Editing a nanobody against a DtxR-family repressor

The target is an iron (metal) dependent repressor of the DtxR family from Sharpea, possibly one domain of it: MEERHLTESEEDYLESVLMITKEKGVCHSVDIVNHLQHRKSSVSVALSKLEEKGYLRKEGRDIILSDAGMKAAMHVYERHLFFKNTLMELGIDENQAEEEACAIEHDISDDTFRRIQARVQELRGEQ

Our starting binder is a 113-residue nanobody: EVQLVESGGGVVQPGGSLRLSCVASRIISRILFMAWYRQTPGNQRDWLATIVPRMPDSYADSVKGRFTVSRDNAKNTVYLQMNSLRPEDTALYYCRDVWTNYWGQGTLVTVSS

Predicted complex (target, then binder):
């Protein structure tokens, strides 16, 4: 069975659609341009490729995650939020924590993330 | 083919409270990504609140602290608790399943003395 592979950039786009929709109620291509600070043409190409791969669809101007896109976006978001919050608990300011969380979330395997998450939860709640 | 049904609207005095319900029908079997909006005549729909599993709820600044979104998965229902209502909250209120892009028909809230 062929695995579907997402690049770091593609994961950032899917997460952006999720976050923008959550915070604004709708996601249009211009929102992604503003959120990621990418060129409009780059955003257009990326969205078209993700739609072709089945991760999102366009309904008018609305950009809507598919089931696969939602799962991928939620996975990336969970990693992002976990690392950002953990870094902030260690005293890292929000802007630096955001930047470093973004870097970390793409570089680790799912198995590694799950092990870290479980250990941190154990240390926080089971003492 | 009505997928979402809002209810709980009505007439209330300023400072009052209302609880809106959004019941998802059979085709929307899971409430995963739901949002509330409102619309006054001649204007676009304004986003108010979003609820997504395992993520913090989100609110527009105009309602933050006064409105609360919640869910009851057993009843396939999302709620909007509206407190400290003001005349400017008078509007037609909609829920939306963002996943399927289905909208309800709306429920009217009127805040007047």
């Amino acid at each position: 069975m062929e695995e579907r592979h997402l690049t770091e950039s593609e994961e950032d786009y899917l997460e952006s659609v999720l976050m923008i929709t959550k915070e604004k109620g709708v996601c249009h291509s211009v929102d992604i341009v503003n959120h990621l600070q990418h060129r409009k043409s780059s955003v257009s190409v990326a969205l078209s490729k993700l739609e072709e791969k089945g991760y999102l669809r366009k309904e008018g101007r609305d950009i809507i995650l598919s089931d696969a896109g939602m799962k991928a976006a939620m996975h990336v978001y969970e990693r992002h939020l976990f690392f950002k919050n953990t870094l902030m608990e260690l005293g890292i300011d929000e802007n630096q924590a955001e930047e470093e969380a973004c870097a970390i979330e793409h570089d680790i395997s799912d198995d590694t993330f799950r092990r870290i998450q479980a250990r941190v939860q154990e240390l926080r709640g089971e003492q | 083919e009505v997928q979402l049904v809002e209810s709980g609207g009505g007439v209330v005095q300023p400072g009052g409270s209302l609880r809106l319900s959004c019941v998802a029908s059979r085709i929307i079997s899971r409430i995963l990504f739901m949002a509330w909006y409102r619309q006054t005549p001649g204007n676009q729909r304004d986003w108010l609140a979003t609820i997504v599993p395992r993520m913090p709820d989100s609110y527009a600044d105009s309602v933050k602290g006064r409105f609360t979104v919640s869910r009851d998965n057993a009843k396939n229902t999302v709620y909007l608790q509206m407190n400290s209502l003001r005349p400017e909250d008078t509007a037609l209120y909609y829920c939306r399943d963002v996943w399927t892009n289905y909208w309800g028909q709306g429920t009217l809230v009127t805040v007047s003395s």

The site on the target includes a helix carrying L18, T21 and K22, the loop at G25, strands carrying R57, E59, D62 and I64, and a helical stretch from D67 to Y77. Numbering is sequential along each chain, without an antibody scheme. All structures and binding outcomes here are computed, not measured. Each trial edits the nanobody and is compared with the best design so far, the parent sequence.

We begin with F33->I in CDR1, and predicted affinity decreases sharply. The phenylalanine lies against the target's L18, T21, K22 and M70, while the isoleucine variant cannot be placed reliably. Both are hydrophobic, so the breadth of the ring probably matters.

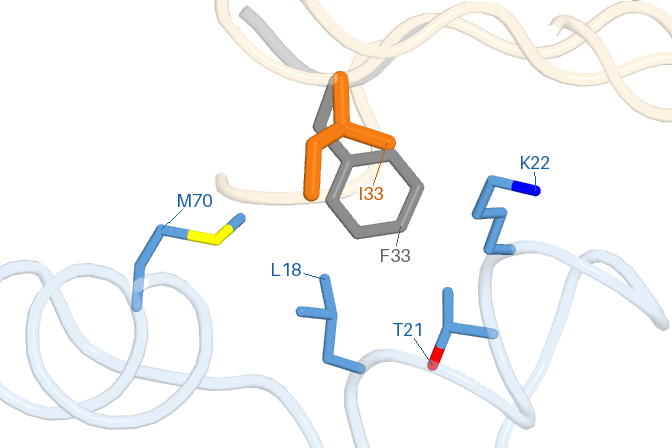
F33->I laid onto the parent's pose near target L18, T21, K22 and M70, with the old side chain gray, the new one orange and target residues blue. Dashes in these pictures mark polar contacts in a single prediction; the text goes by what most predictions agree on, which may be fewer bonds.

R54->M, in CDR2, leaves predicted affinity about the same. The arginine's salt bridge to the target's E78 disappears, and methionine finds no lasting partner. Our W99 also loses touch with the target's D67. The bridge seems dispensable, but with no gain we keep the parent sequence.

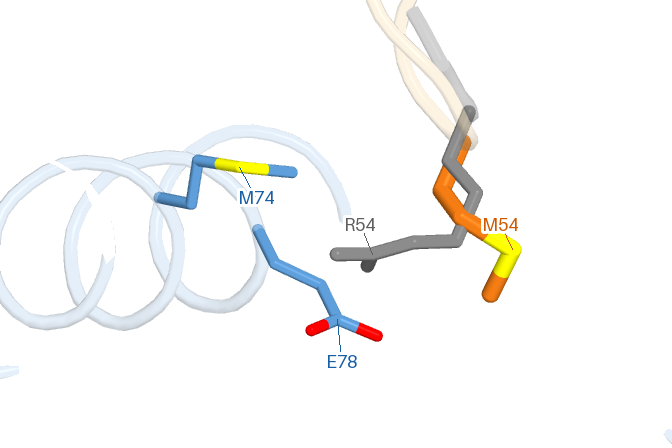
R54->M beside target M74 and E78.

The next trial, V52->E in CDR2, is disfavored by the calculation. Valine only grazes the target's K22 and M74, and with glutamate no dependable pose emerges. An acid near a lysine sounds attractive, but there may be too little room or water here for a charged group.

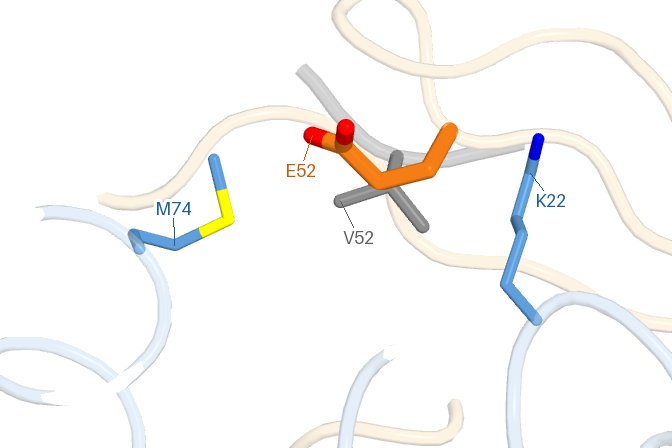
V52->E beside target K22 and M74.

With S58->H, also in CDR2, predicted affinity decreases steeply. Serine rests against the target's K22 and hydrogen bonds to it. Histidine leaves the binding arrangement uncertain, perhaps because its ring crowds that lysine.

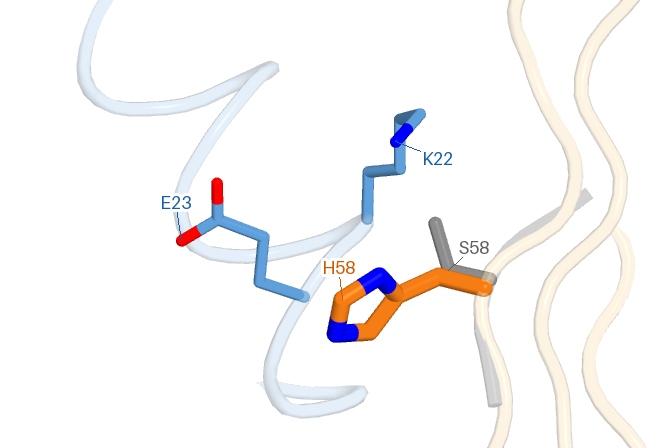
S58->H beside target K22 and E23.

In CDR3 we try V98->L, and predicted affinity increases. Valine brushes the target's T21 and I64. Leucine does the same and just reaches G25, while our F33 loses its contact with the target's K22. The longer side chain may fill space better, though such light contacts hardly explain the gain. L98 joins the parent sequence.

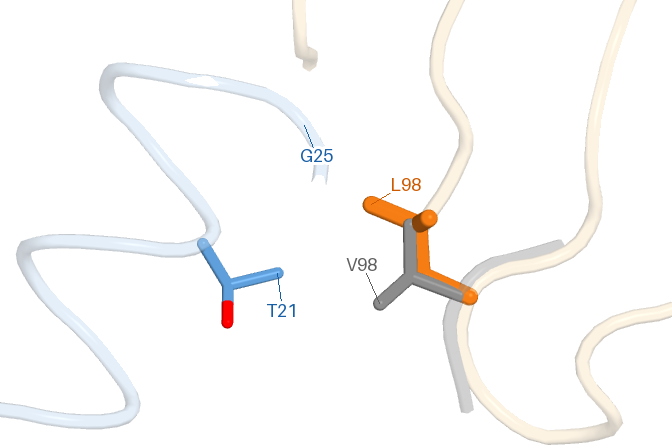
V98->L beside target T21 and G25.

P53->I, in CDR2, makes little difference to the prediction. Proline and isoleucine both just skim the target's M74. Elsewhere our W99 gains a hydrogen bond to the target's D67, without evident benefit, and proline stays.

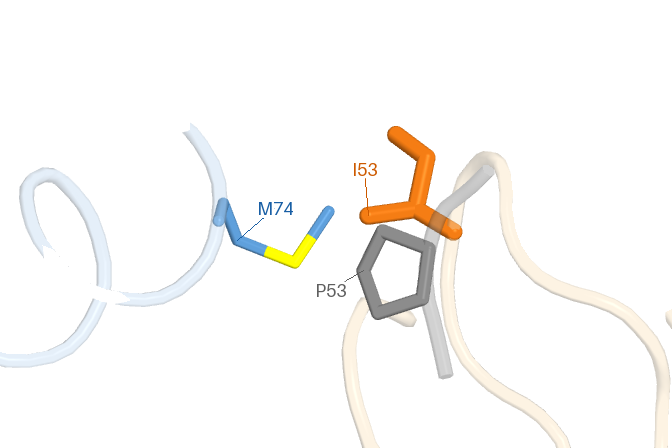
P53->I beside target M74.

The calculation strongly disfavors T50->E. This CDR2 threonine sits against the target's K22 and hydrogen bonds to its backbone, whereas the glutamate variant has no trustworthy pose. A hydroxyl can donate a hydrogen bond to a backbone carbonyl. A carboxylate cannot, and its extra length may also get in the way.

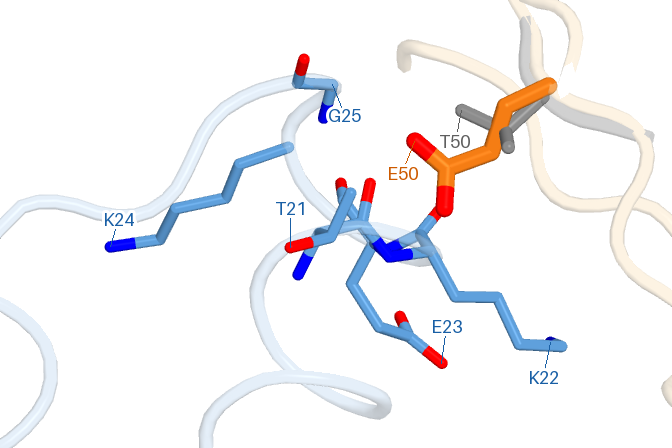
T50->E laid onto the parent's pose, beside target T21 through G25.

For N101->F, in CDR3, predicted affinity decreases by a wide margin. Asparagine hydrogen bonds to the target's E59 and D62 and leans on I64. With phenylalanine, the complex is no longer modelled convincingly. The ring might suit I64, but it offers no hydrogen bonds to the two acids.

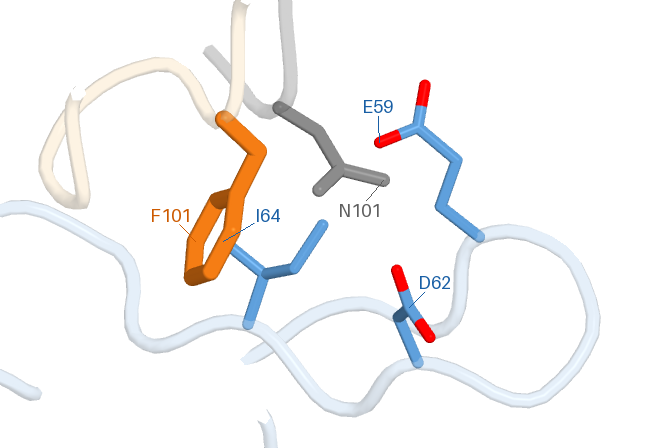
N101->F beside target E59, D62 and I64.

R96->N, in the same loop, is heavily disfavored by the calculation. Arginine does two jobs, forming a salt bridge with the target's D62 and a hydrogen bond to the backbone of G25. The asparagine variant settles into no clear pose, plausibly because it lacks both the reach and the charge.

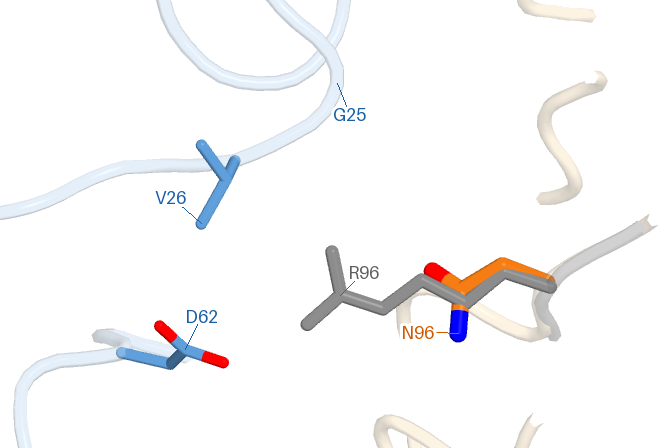
R96->N beside target G25, V26 and D62.

We return to CDR2 with V52->Q, and predicted affinity decreases greatly. In the current parent sequence, valine nestles against the target's K22, but glutamine gives no reliable placement. Since glutamate also fared poorly, charge alone is an unlikely explanation. Both replacements are longer and more polar than valine.

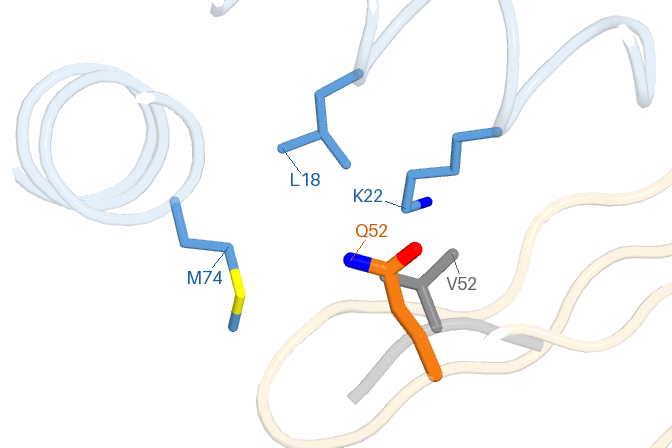
V52->Q beside target L18, K22 and M74.

After S58->A, predicted affinity is essentially unchanged. Serine's hydrogen bonds to the target's K22, including one to its backbone, are lost, and alanine simply rests against K22 and E23. Set beside the histidine trial, this suggests that small size matters more than the hydroxyl. We retain serine.

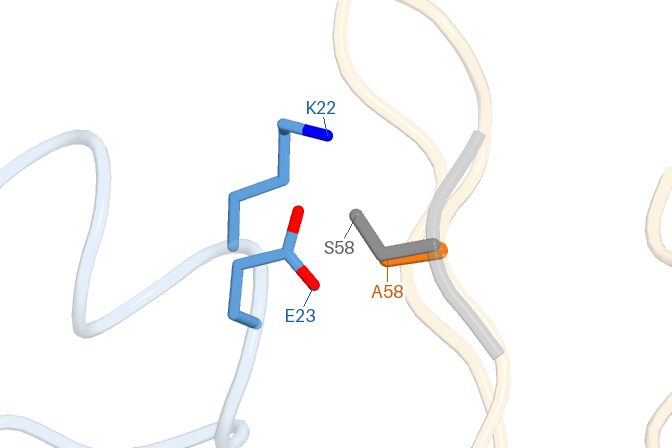
S58->A beside target K22 and E23.

M55->R, in CDR2, brings a large decrease in predicted affinity. Methionine lies among the target's L18, K22 and Y77, and with arginine the pose becomes uncertain. The likely trouble is a positive charge in a largely nonpolar spot, right beside a lysine.

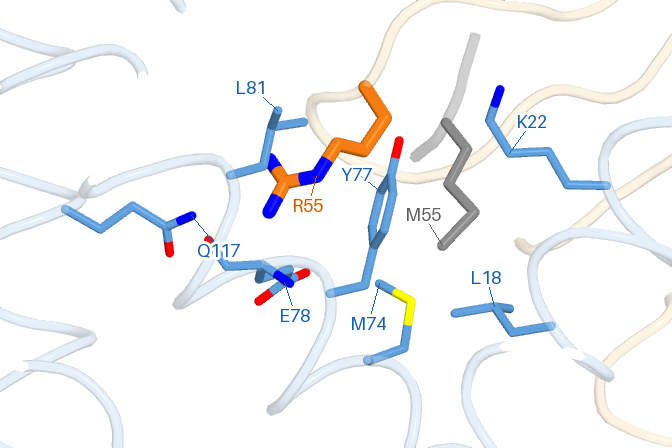
M55->R amid target residues including L18, K22, M74 and Y77.

The calculation is roughly indifferent to P53->W. Even tryptophan, like the proline it replaces, makes only glancing contact with the target's M74. Together with isoleucine, this points to a tolerant position at the rim, and the parent sequence stands.

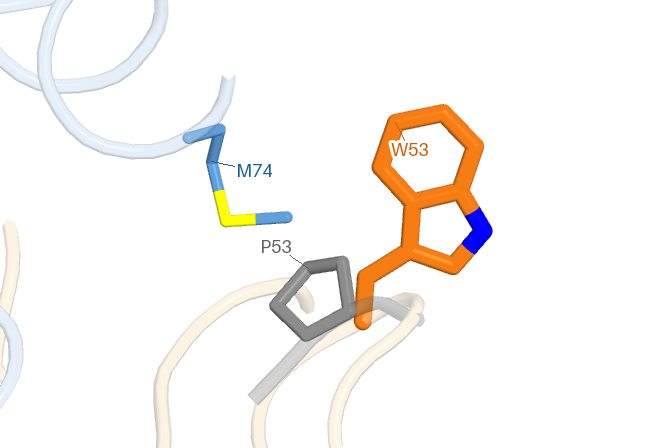
P53->W beside target M74.

With T100->R, in CDR3, predicted affinity decreases. Threonine makes faint contact with the target's R57 and E59. Arginine instead forms a salt bridge with the target's D67, to which our W99 also gains a hydrogen bond. These added contacts do not explain the loss, though a positive charge near the target's R57 could carry a cost.

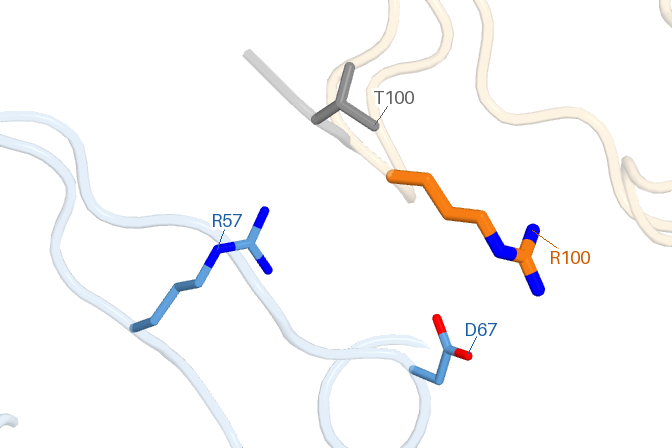
T100->R beside target R57 and D67.

F33->T, back in CDR1, is strongly disfavored by the calculation. The ring's contacts with the target's T21 and M70 give way to a slight touch on M74. A new hydrogen bond from our W99 to the target's D67 does not compensate. As with isoleucine, a smaller, branched side chain seems unable to cover this surface.

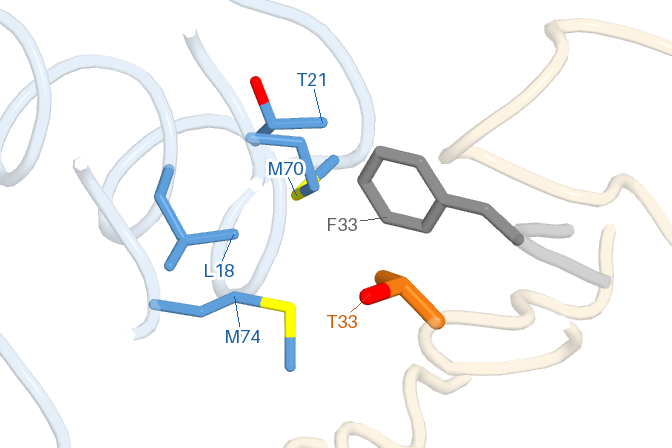
F33->T beside target L18, T21, M70 and M74.

For W99->R, in CDR3, predicted affinity increases. Tryptophan lies against the target's D67 and M70. Arginine gives up that packing for a salt bridge with D67, and the backbone hydrogen bond to the target's R57 survives. Charge pairing probably suits this spot better than a large ring. Since arginine at our position 100 reaches the same acid and loses ground, placement appears to matter too. R99 is carried forward.

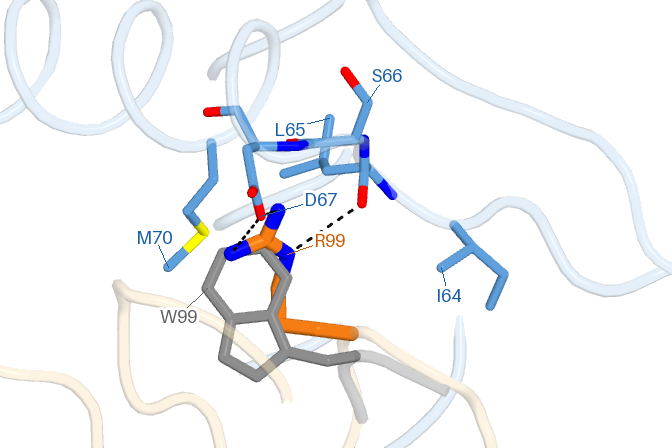
W99->R beside target I64, L65, S66, D67 and M70.

The best design overall carries V98->L/W99->R: EVQLVESGGGVVQPGGSLRLSCVASRIISRILFMAWYRQTPGNQRDWLATIVPRMPDSYADSVKGRFTVSRDNAKNTVYLQMNSLRPEDTALYYCRDLRTNYWGQGTLVTVSS

Its predicted affinity is far higher than that of the starting nanobody, although confidence in the modelled interface is only moderate.

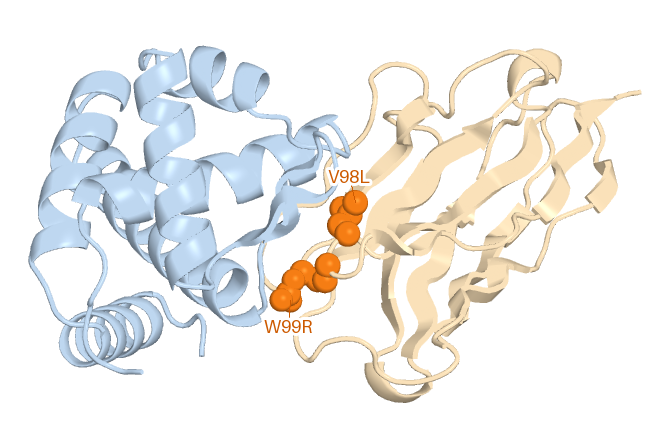
The final complex, with the target pale blue, the binder pale orange and the side chains that differ from the start as orange spheres.

So what does this target want? Around its L18, T21, K22, M70 and Y77, the predictions favor nonpolar cover from the binder: an aromatic ring at 33, compact valine at 52, methionine at 55 and leucine at 98. Close to the target's K22, they favor threonine's hydroxyl at binder position 50 and a small side chain at 58. The nanobody's framework residues Y37 and W47 also meet the target around G25, but their importance is untested.

The target's acids call for polar partners. Here the predictions favor the binder's R96 facing D62, R99 facing D67, and N101 hydrogen bonding to E59 and D62. Binder positions 53 and 54 appear tolerant, with little gained from the edits tried.

The calculations argue against shrinking the binder's F33 or R96, placing long polar or charged side chains at 50, 52 or 55, putting rings at 58 or 101, and adding arginine at 100. A nearby opposite charge is not enough to make an edit favorable, since the side chain apparently has to suit the space it enters as well.